# Shaping a nanobody against BolA-like protein 3

The nanobody covers a helix and the neighbouring strand edge of its target, BolA-like protein 3 from flatworms (Platyhelminthes). Its CDR1 and CDR2 loops rest on the helix, while CDR3 pairs with the strand through backbone hydrogen bonds. Nothing here has been measured: all structures and effects on binding are a model's predictions.

Target sequence: MFMPVFGKKPCNIALFARLLATVGETRLTKILAKTFVKARLIEVSDVSGGCGAMYKIRIESEDFGGMSVLSQHRAVKEALKSEIKDMHGLTISTKY

Starting nanobody: QVQLQESGGGLVQAGGSLRLSCAASGNIDSILAMGWYRQAPGKERELVASIFINDITNYADSVKGRFTISRDNAKNTVYLQMNSLKPEDTAVYYCAALLATGRVRIGPSEINYQYWGQGTQVTVSS

Predicted structure:
């Protein structure tokens, strides 16, 4: 018999540890910055307590000029395609 | 945490050259960009040059053609080569680093560089 929250606790990072980006947040941010060279804002948030299972991503970039919102989201997913397969959820917000 | 150490400042005659160095240590794998800023007495701090992880560079109009920013990844050091120096270049020069935190602003306004060096004085005499 193990602790009741065992599956929830091994992935969680304590609140004061959230003063720094997670390894996953850093890795995804670097990929997006290399891909979207005209980005003004990149936000990557691990919303799964640091487990890398669920992310919210916000990008504002001139790279999106002339693109539909669907095309913008597809570009973000394509940039992250090798990373997405390890995620359970991903929310993307884009702005030209 | 990243620590930035500037060096290479000093006194030089107009028309001369200096090379500034900024050595980065600590969590250097998270660095997205490094830049040089300067502040003259009574003036606001201003961007001089920046270099991004993808080697794209930017320069203030006042230094284009005279200053060159470069990076040595083996030494985790960024350089500012300053040629054809003018008395107007007299300032304290600061190195800054932008890290891949959970939220970064890369655009020209509302810069969120998180780490700064102590500054190095550059004085250009007539």
């Amino acid at each position: 018999m193990f602790m009741p929250v065992f599956g929830k606790k091994p992935c969680n990072i304590a609140l004061f540890a959230r003063l720094l980006a997670t390894v996953g947040e850093t890795r995804l941010t670097k990929i997006l910055a290399k891909t979207f060279v005209k980005a003004r804002l990149i936000e990557v948030s691990d919303v799964s307590g640091g487990c890398g299972a669920m992310y919210k991503i916000r990008i504002e970039s001139e790279d999106f000029g002339g693109m539909s919102v669907l095309s913008q989201h597809r570009a973000v997913k394509e940039a992250l395609k090798s990373e997405i397969k390890d995620m359970h959820g991903l929310t993307i917000s884009t702005k030209y | 945490q990243v620590q930035l150490q500037e060096s290479g400042g000093g006194l030089v005659q107009a028309g001369g050259s200096l090379r500034l160095s900024c050595a980065a240590s600590g969590n250097i794998d998270s660095i997205l960009a490094m830049g040089w800023y300067r502040q003259a007495p009574g003036k606001e701090r201003e961007l001089v040059a920046s270099i991004f992880i993808n080697d794209i560079t930017n320069y203030a109009d006042s230094v284009k053609g005279r200053f060159t920013i470069s990076r040595d990844n083996a030494k985790n050091t960024v350089y500012l080569q300053m040629n054809s120096l003018k008395p107007e270049d007299t300032a304290v020069y600061y190195c800054a680093a932008l890290l891949a935190t959970g939220r970064v602003r890369i655009g020209p306004s509302e810069i969120n560089y998180q780490y700064w060096g102590q500054g190095t004085q550059v004085t250009v005499s007539s």

Numbering runs sequentially along each chain, without an antibody scheme. Each trial alters the baseline, meaning the best nanobody so far.

## Trial 1: A100M

Q: In CDR3, Ala100 sits against target Thr26 and Thr29, with a backbone hydrogen bond to Thr26. How does methionine fare?

A: The substitution is predicted to be harmful. No reliable binding pose emerges, perhaps because the longer side chain crowds the helix.

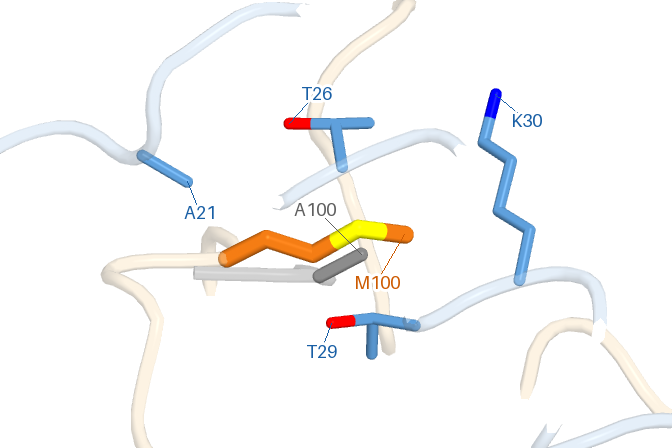
A100M is shown with the old side chain in gray, the new one in orange, and target residues including Thr26 and Thr29 in blue. Each close-up shows one of several predicted models, with close polar atoms joined by dashes; the text goes by what most predictions agree on, which may be fewer bonds.

## Trial 2: R103K

Q: Arg103 in CDR3 touches target Glu43 and forms a salt bridge with it. What does lysine do?

A: It is predicted to be harmless but no improvement, so the baseline stands. Lys103 lies against target Leu41 and Glu43, and keeping a positive charge may be enough.

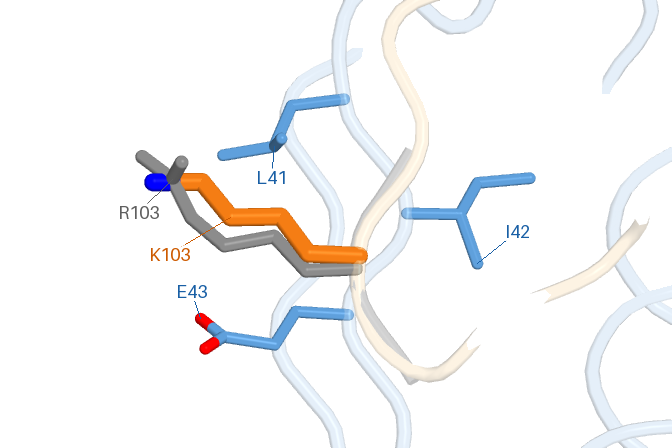
R103K beside target Leu41, Ile42 and Glu43.

## Trial 3: D29E

Q: Asp29 in CDR1 makes a backbone hydrogen bond to target Lys30. Does a longer acidic side chain matter?

A: The prediction is neutral, and Asp29 stays. Glu29 keeps the bond, which probably depends little on side-chain length.

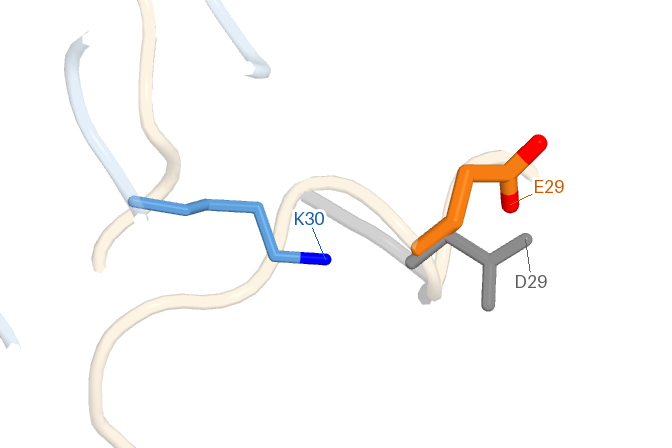
D29E next to target Lys30.

## Trial 4: A100Q

Q: What if polar glutamine takes Ala100's place against target Thr26 and Thr29?

A: This is predicted to be very harmful. The nanobody cannot be placed with confidence, suggesting that polarity does not make up for extra bulk.

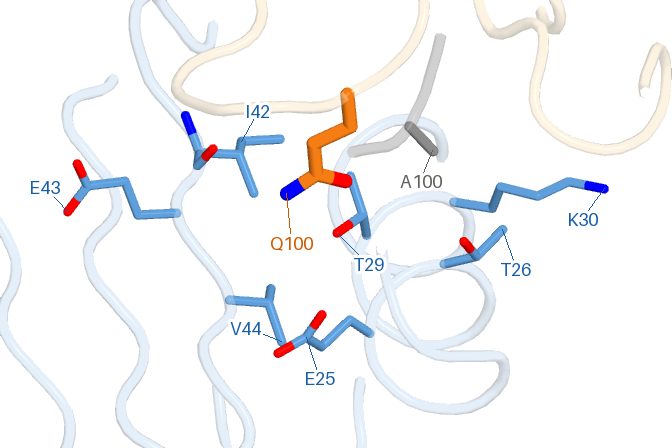
A100Q overlaid on the baseline pose, near target Thr26 and Thr29.

## Trial 5: A100L

Q: And if nonpolar leucine replaces Ala100 against the same target threonines?

A: Leucine, too, is predicted to be very harmful, with no dependable pose. Methionine, glutamine and leucine are all larger than alanine, so limited space is the likely cause.

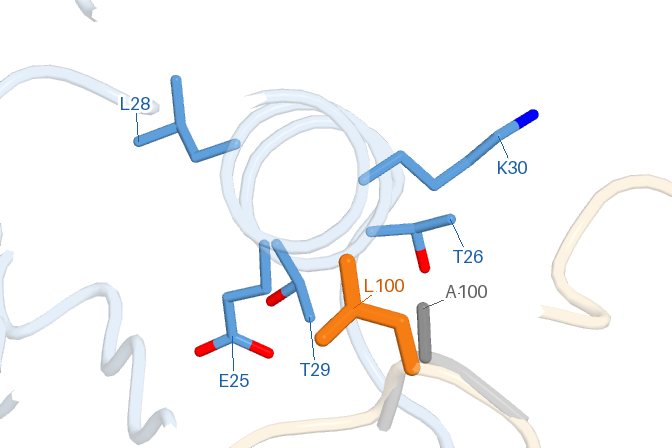
A100L overlaid on the baseline pose, near target Thr26, Leu28 and Thr29.

## Trial 6: L32F/R103T

Q: Leu32 in CDR1 leans on target Lys30, and Arg103 pairs with target Glu43. How do phenylalanine and threonine compare?

A: Together they are predicted to be very harmful, leaving the pose uncertain. Either added bulk or lost charge could be responsible.

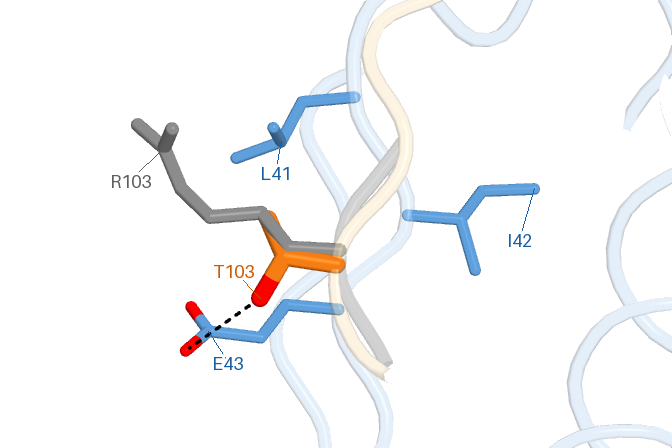
R103T beside target Leu41 and Glu43.

## Trial 7: G102K

Q: Gly102 in CDR3 bonds backbone to backbone with target Val44. What follows from adding a lysine side chain?

A: It is predicted to be helpful, and G102K enters the baseline. Lys102 keeps that bond and reaches target Glu25. Contact with this acidic helix residue probably outweighs both the nearby positive charge of target Arg18 and the loss of Ala100's hydrogen bond to target Thr26.

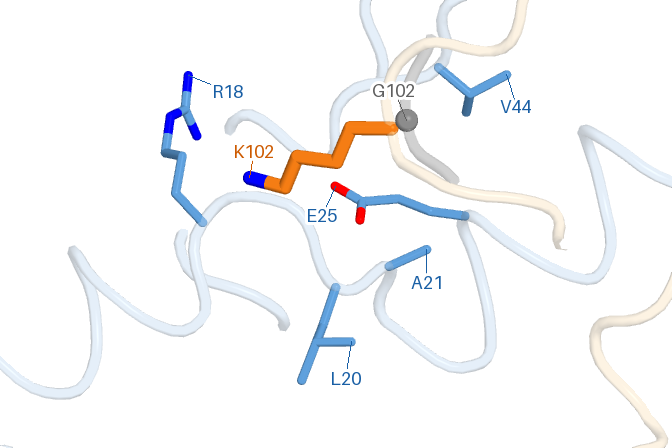
G102K among target Arg18, Glu25 and Val44.

## Trial 8: R103E/G107L

Q: Arg103 now touches target Leu41 and Glu43, while Gly107 in CDR3 bonds to the backbone of target Arg40. What do glutamate and leucine bring?

A: The pair is predicted to be harmful. Glu103 retains only target Leu41, Leu107 meets target Arg40, and binder Ile106 shifts its packing from Arg40 to target Ala33. Repulsion from target Glu43 is plausible, but the substitutions cannot be separated.

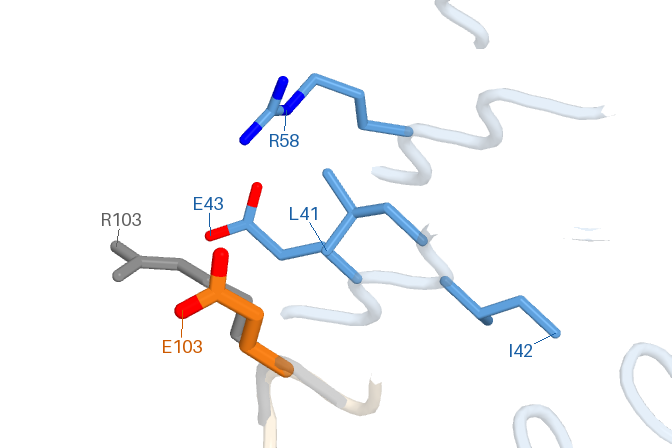
R103E with target Leu41, Glu43 and Arg58.

## Trial 9: R105L

Q: Arg105 in CDR3 rests on target Leu41, in the strand. How does leucine do there?

A: Predicted to be helpful, R105L joins the baseline. Leu105 keeps that contact, although binder Gly107 loses its bond to target Arg40. Leucine may suit its nonpolar neighbour, but the contacts do not clearly explain the gain.

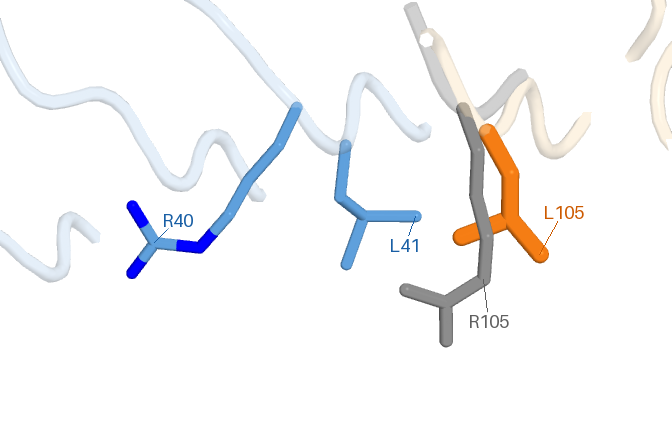
R105L beside target Arg40 and Leu41.

## Trial 10: R103Q

Q: Arg103 lies on target Leu41 and Glu43, close to the target's positive Arg58. What is the effect of uncharged glutamine?

A: The predicted effect is harmful. Gln103 keeps both packing contacts, so attraction to target Glu43 may matter more than repulsion from target Arg58.

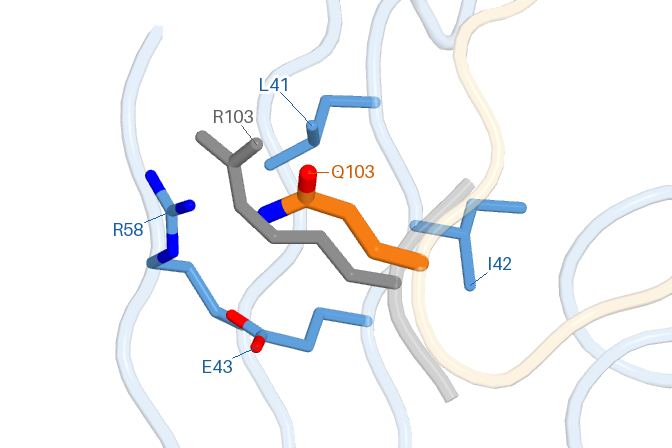
R103Q among target Leu41, Glu43 and Arg58.

## Trial 11: L105G

Q: Leu105 covers target Leu41. What happens without its side chain?

A: Removal is predicted to be very harmful. Gly105 only grazes target Ala39 and Arg40, and binder Ile106 trades its packing against target Arg40 and Ile42 for Ala33. Binder Gly107 gains a backbone bond to target Ala39, and binder Glu110 meets target Arg40. Flexible glycine probably lets the loop slip.

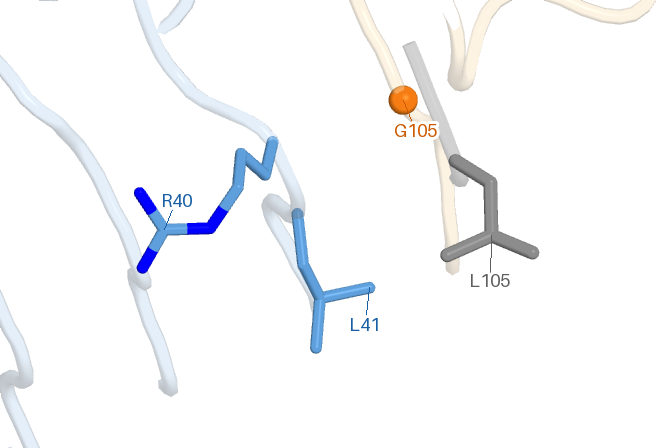
L105G near target Arg40 and Leu41.

## Trial 12: N54Y

Q: Asn54 in CDR2 touches Lys34 on the target helix. How does tyrosine fare?

A: It is predicted to be very harmful. No trustworthy pose results, possibly because the ring is too large for this spot.

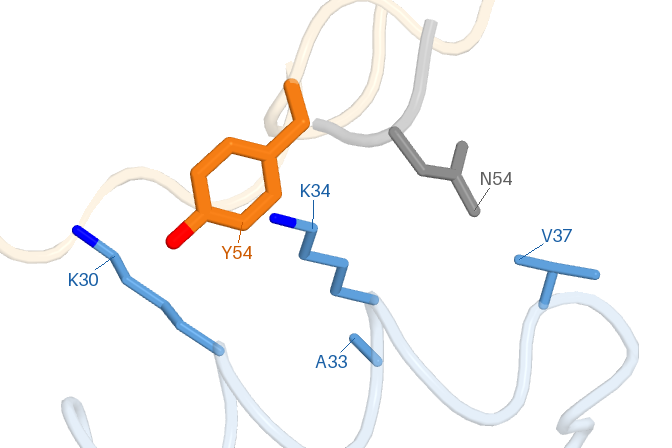
N54Y beside target Lys30, Lys34 and Val37.

## Trial 13: T101V/R103K

Q: Thr101 in CDR3 contacts target Arg18, and Arg103 contacts target Leu41 and Glu43. What do valine and lysine change?

A: Very little: they are predicted to be harmless and are not carried forward. Val101 merely brushes target Ala21 and Thr29. Lys103 stays on target Glu43, near Arg58, again suggesting that a positive charge suffices.

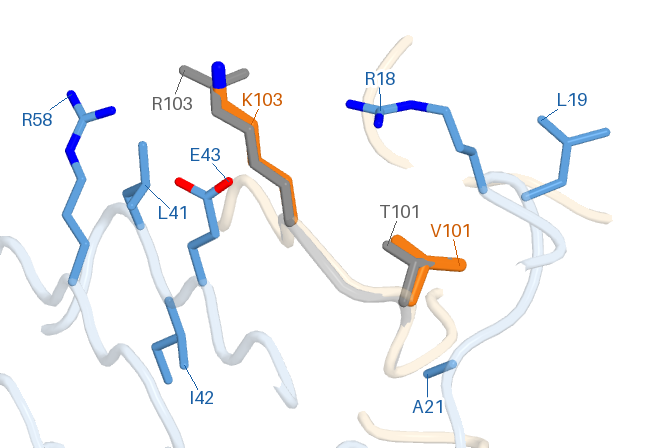
T101V/R103K with target Arg18, Ala21, Glu43 and Arg58.

## Trial 14: K102A

Q: Lys102 rests against target Ala21 and Glu25 and bonds to the backbone of target Val44. What does alanine do?

A: The substitution is predicted to be very harmful, and the pose becomes unreliable. Alanine may offer neither lysine's reach nor glycine's backbone freedom.

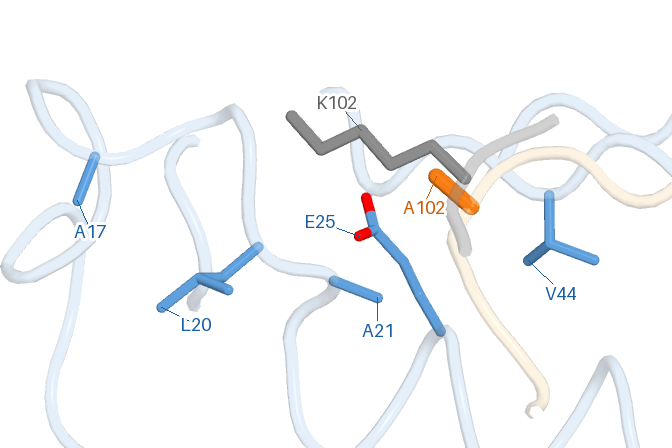
K102A near target Ala21, Glu25 and Val44.

## Trial 15: L105R/Y115I

Q: Leu105 sits on target Leu41, while Tyr115 in CDR3 just skims target Leu19. How do arginine and isoleucine compare?

A: The combination is predicted to be helpful and becomes the baseline. Arg105 still touches target Leu41, and Ile115 has no lasting target contact. Only Y115I separates this design from that of trial 7, which points to it as the source of the gain, though the contacts do not show why.

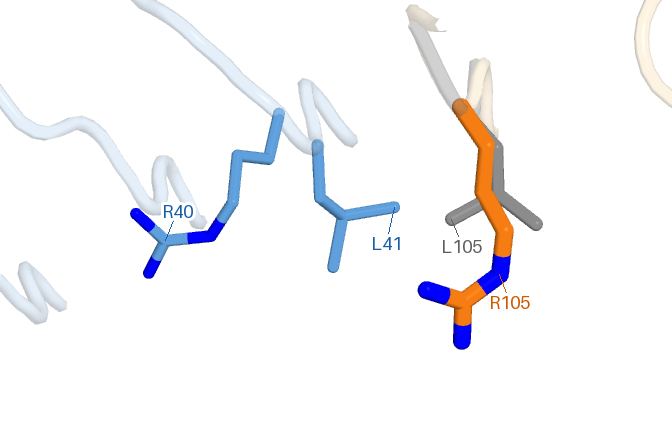
L105R beside target Arg40 and Leu41.

## Trial 16: K102R

Q: Lys102 touches target Ala21 and Glu25 and bonds to target Val44. What if arginine carries the charge instead?

A: Arginine is predicted to be harmful. It keeps the backbone bond, touches target Arg18, Glu25 and Ser45, and forms a salt bridge with Glu25, while binder Gly107 regains its bond to target Arg40. These added contacts leave the setback unexplained.

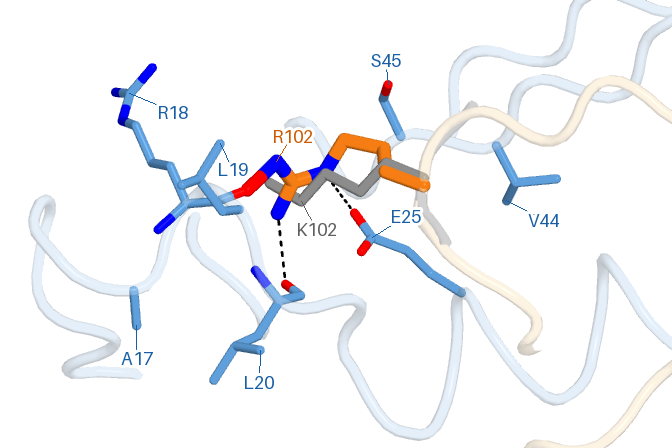
K102R among target Arg18, Glu25, Val44 and Ser45.

## Trial 17: K102R/R103Q

Q: Lys102 lies on target Ala21 and Glu25, and Arg103 on target Leu41 and Glu43. What comes of changing both?

A: The result is predicted to be very harmful. Arg102 bonds to target Val44 and pairs with target Glu25, but also meets the target's positive Arg18. Gln103 keeps its predecessor's packing. Each substitution is unfavorable alone, and their costs appear to accumulate.

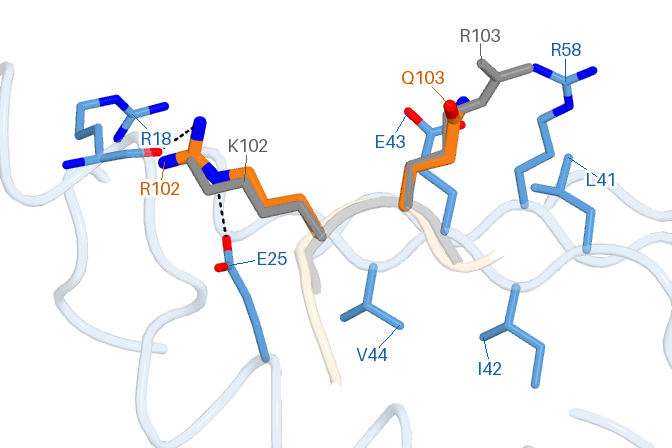
K102R/R103Q with target Arg18, Glu25, Leu41 and Glu43.

## Trial 18: K102R/I111R

Q: Lys102 contacts target Ala21, Glu25 and Val44, whereas Ile111 in CDR3 has no consistent target partner. How does arginine fare at both?

A: This pair is predicted to be helpful and is kept. Arg102, near target Arg18, holds the Val44 bond, touches target Ser45 and forms a salt bridge with target Glu25. Arg111 finds no stable target contact. Comparison with K102R alone credits I111R, for reasons the contacts do not reveal.

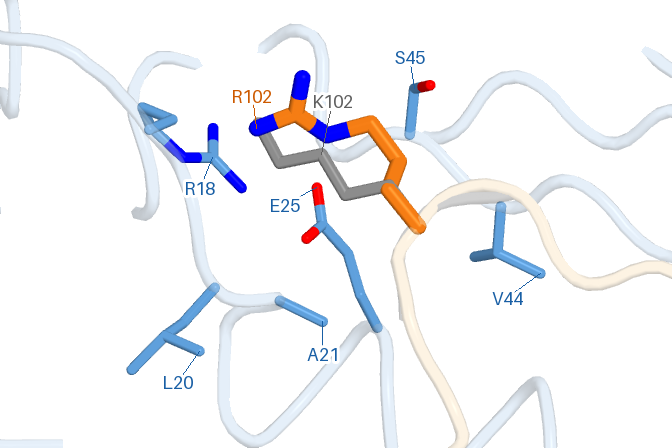
K102R beside target Arg18, Glu25, Val44 and Ser45.

## The resulting design: G102R/I111R/Y115I

The best design comes from trial 18 and is predicted to be a large improvement on the start, with a confidently modelled interface.

Final nanobody: QVQLQESGGGLVQAGGSLRLSCAASGNIDSILAMGWYRQAPGKERELVASIFINDITNYADSVKGRFTISRDNAKNTVYLQMNSLKPEDTAVYYCAALLATRRVRIGPSERNYQIWGQGTQVTVSS

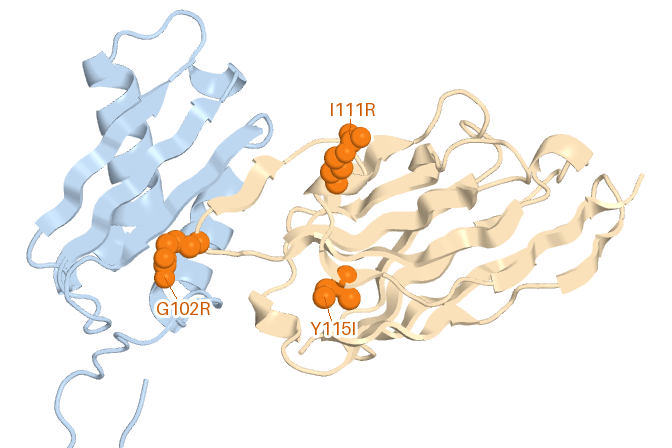
The whole final complex, with the target pale blue, the nanobody pale orange and the G102R/I111R/Y115I side chains as orange spheres.

## What this target wants

The predictions favor a CDR3 that pairs with the target's strand edge, with binder positions 102, 104 and 106 bonding to the backbones of target Val44, Ile42 and Arg40. Binder Val104 and Ile106 add nonpolar packing, while CDR1 and CDR2 cover target Lys30, Lys34 and Val37.

On the binder, they favor small alanine at 100 and a long, positive side chain at 102 reaching target Glu25, where lysine beats arginine in a direct comparison. Position 103 prefers arginine or lysine beside target Glu43, and 105 accepts leucine or arginine over target Leu41. Binder Arg111 and Ile115 appear useful without steady contact.

They disfavor larger residues at 100, alanine at 102, loss of positive charge at 103, glycine at 105 and tyrosine at 54.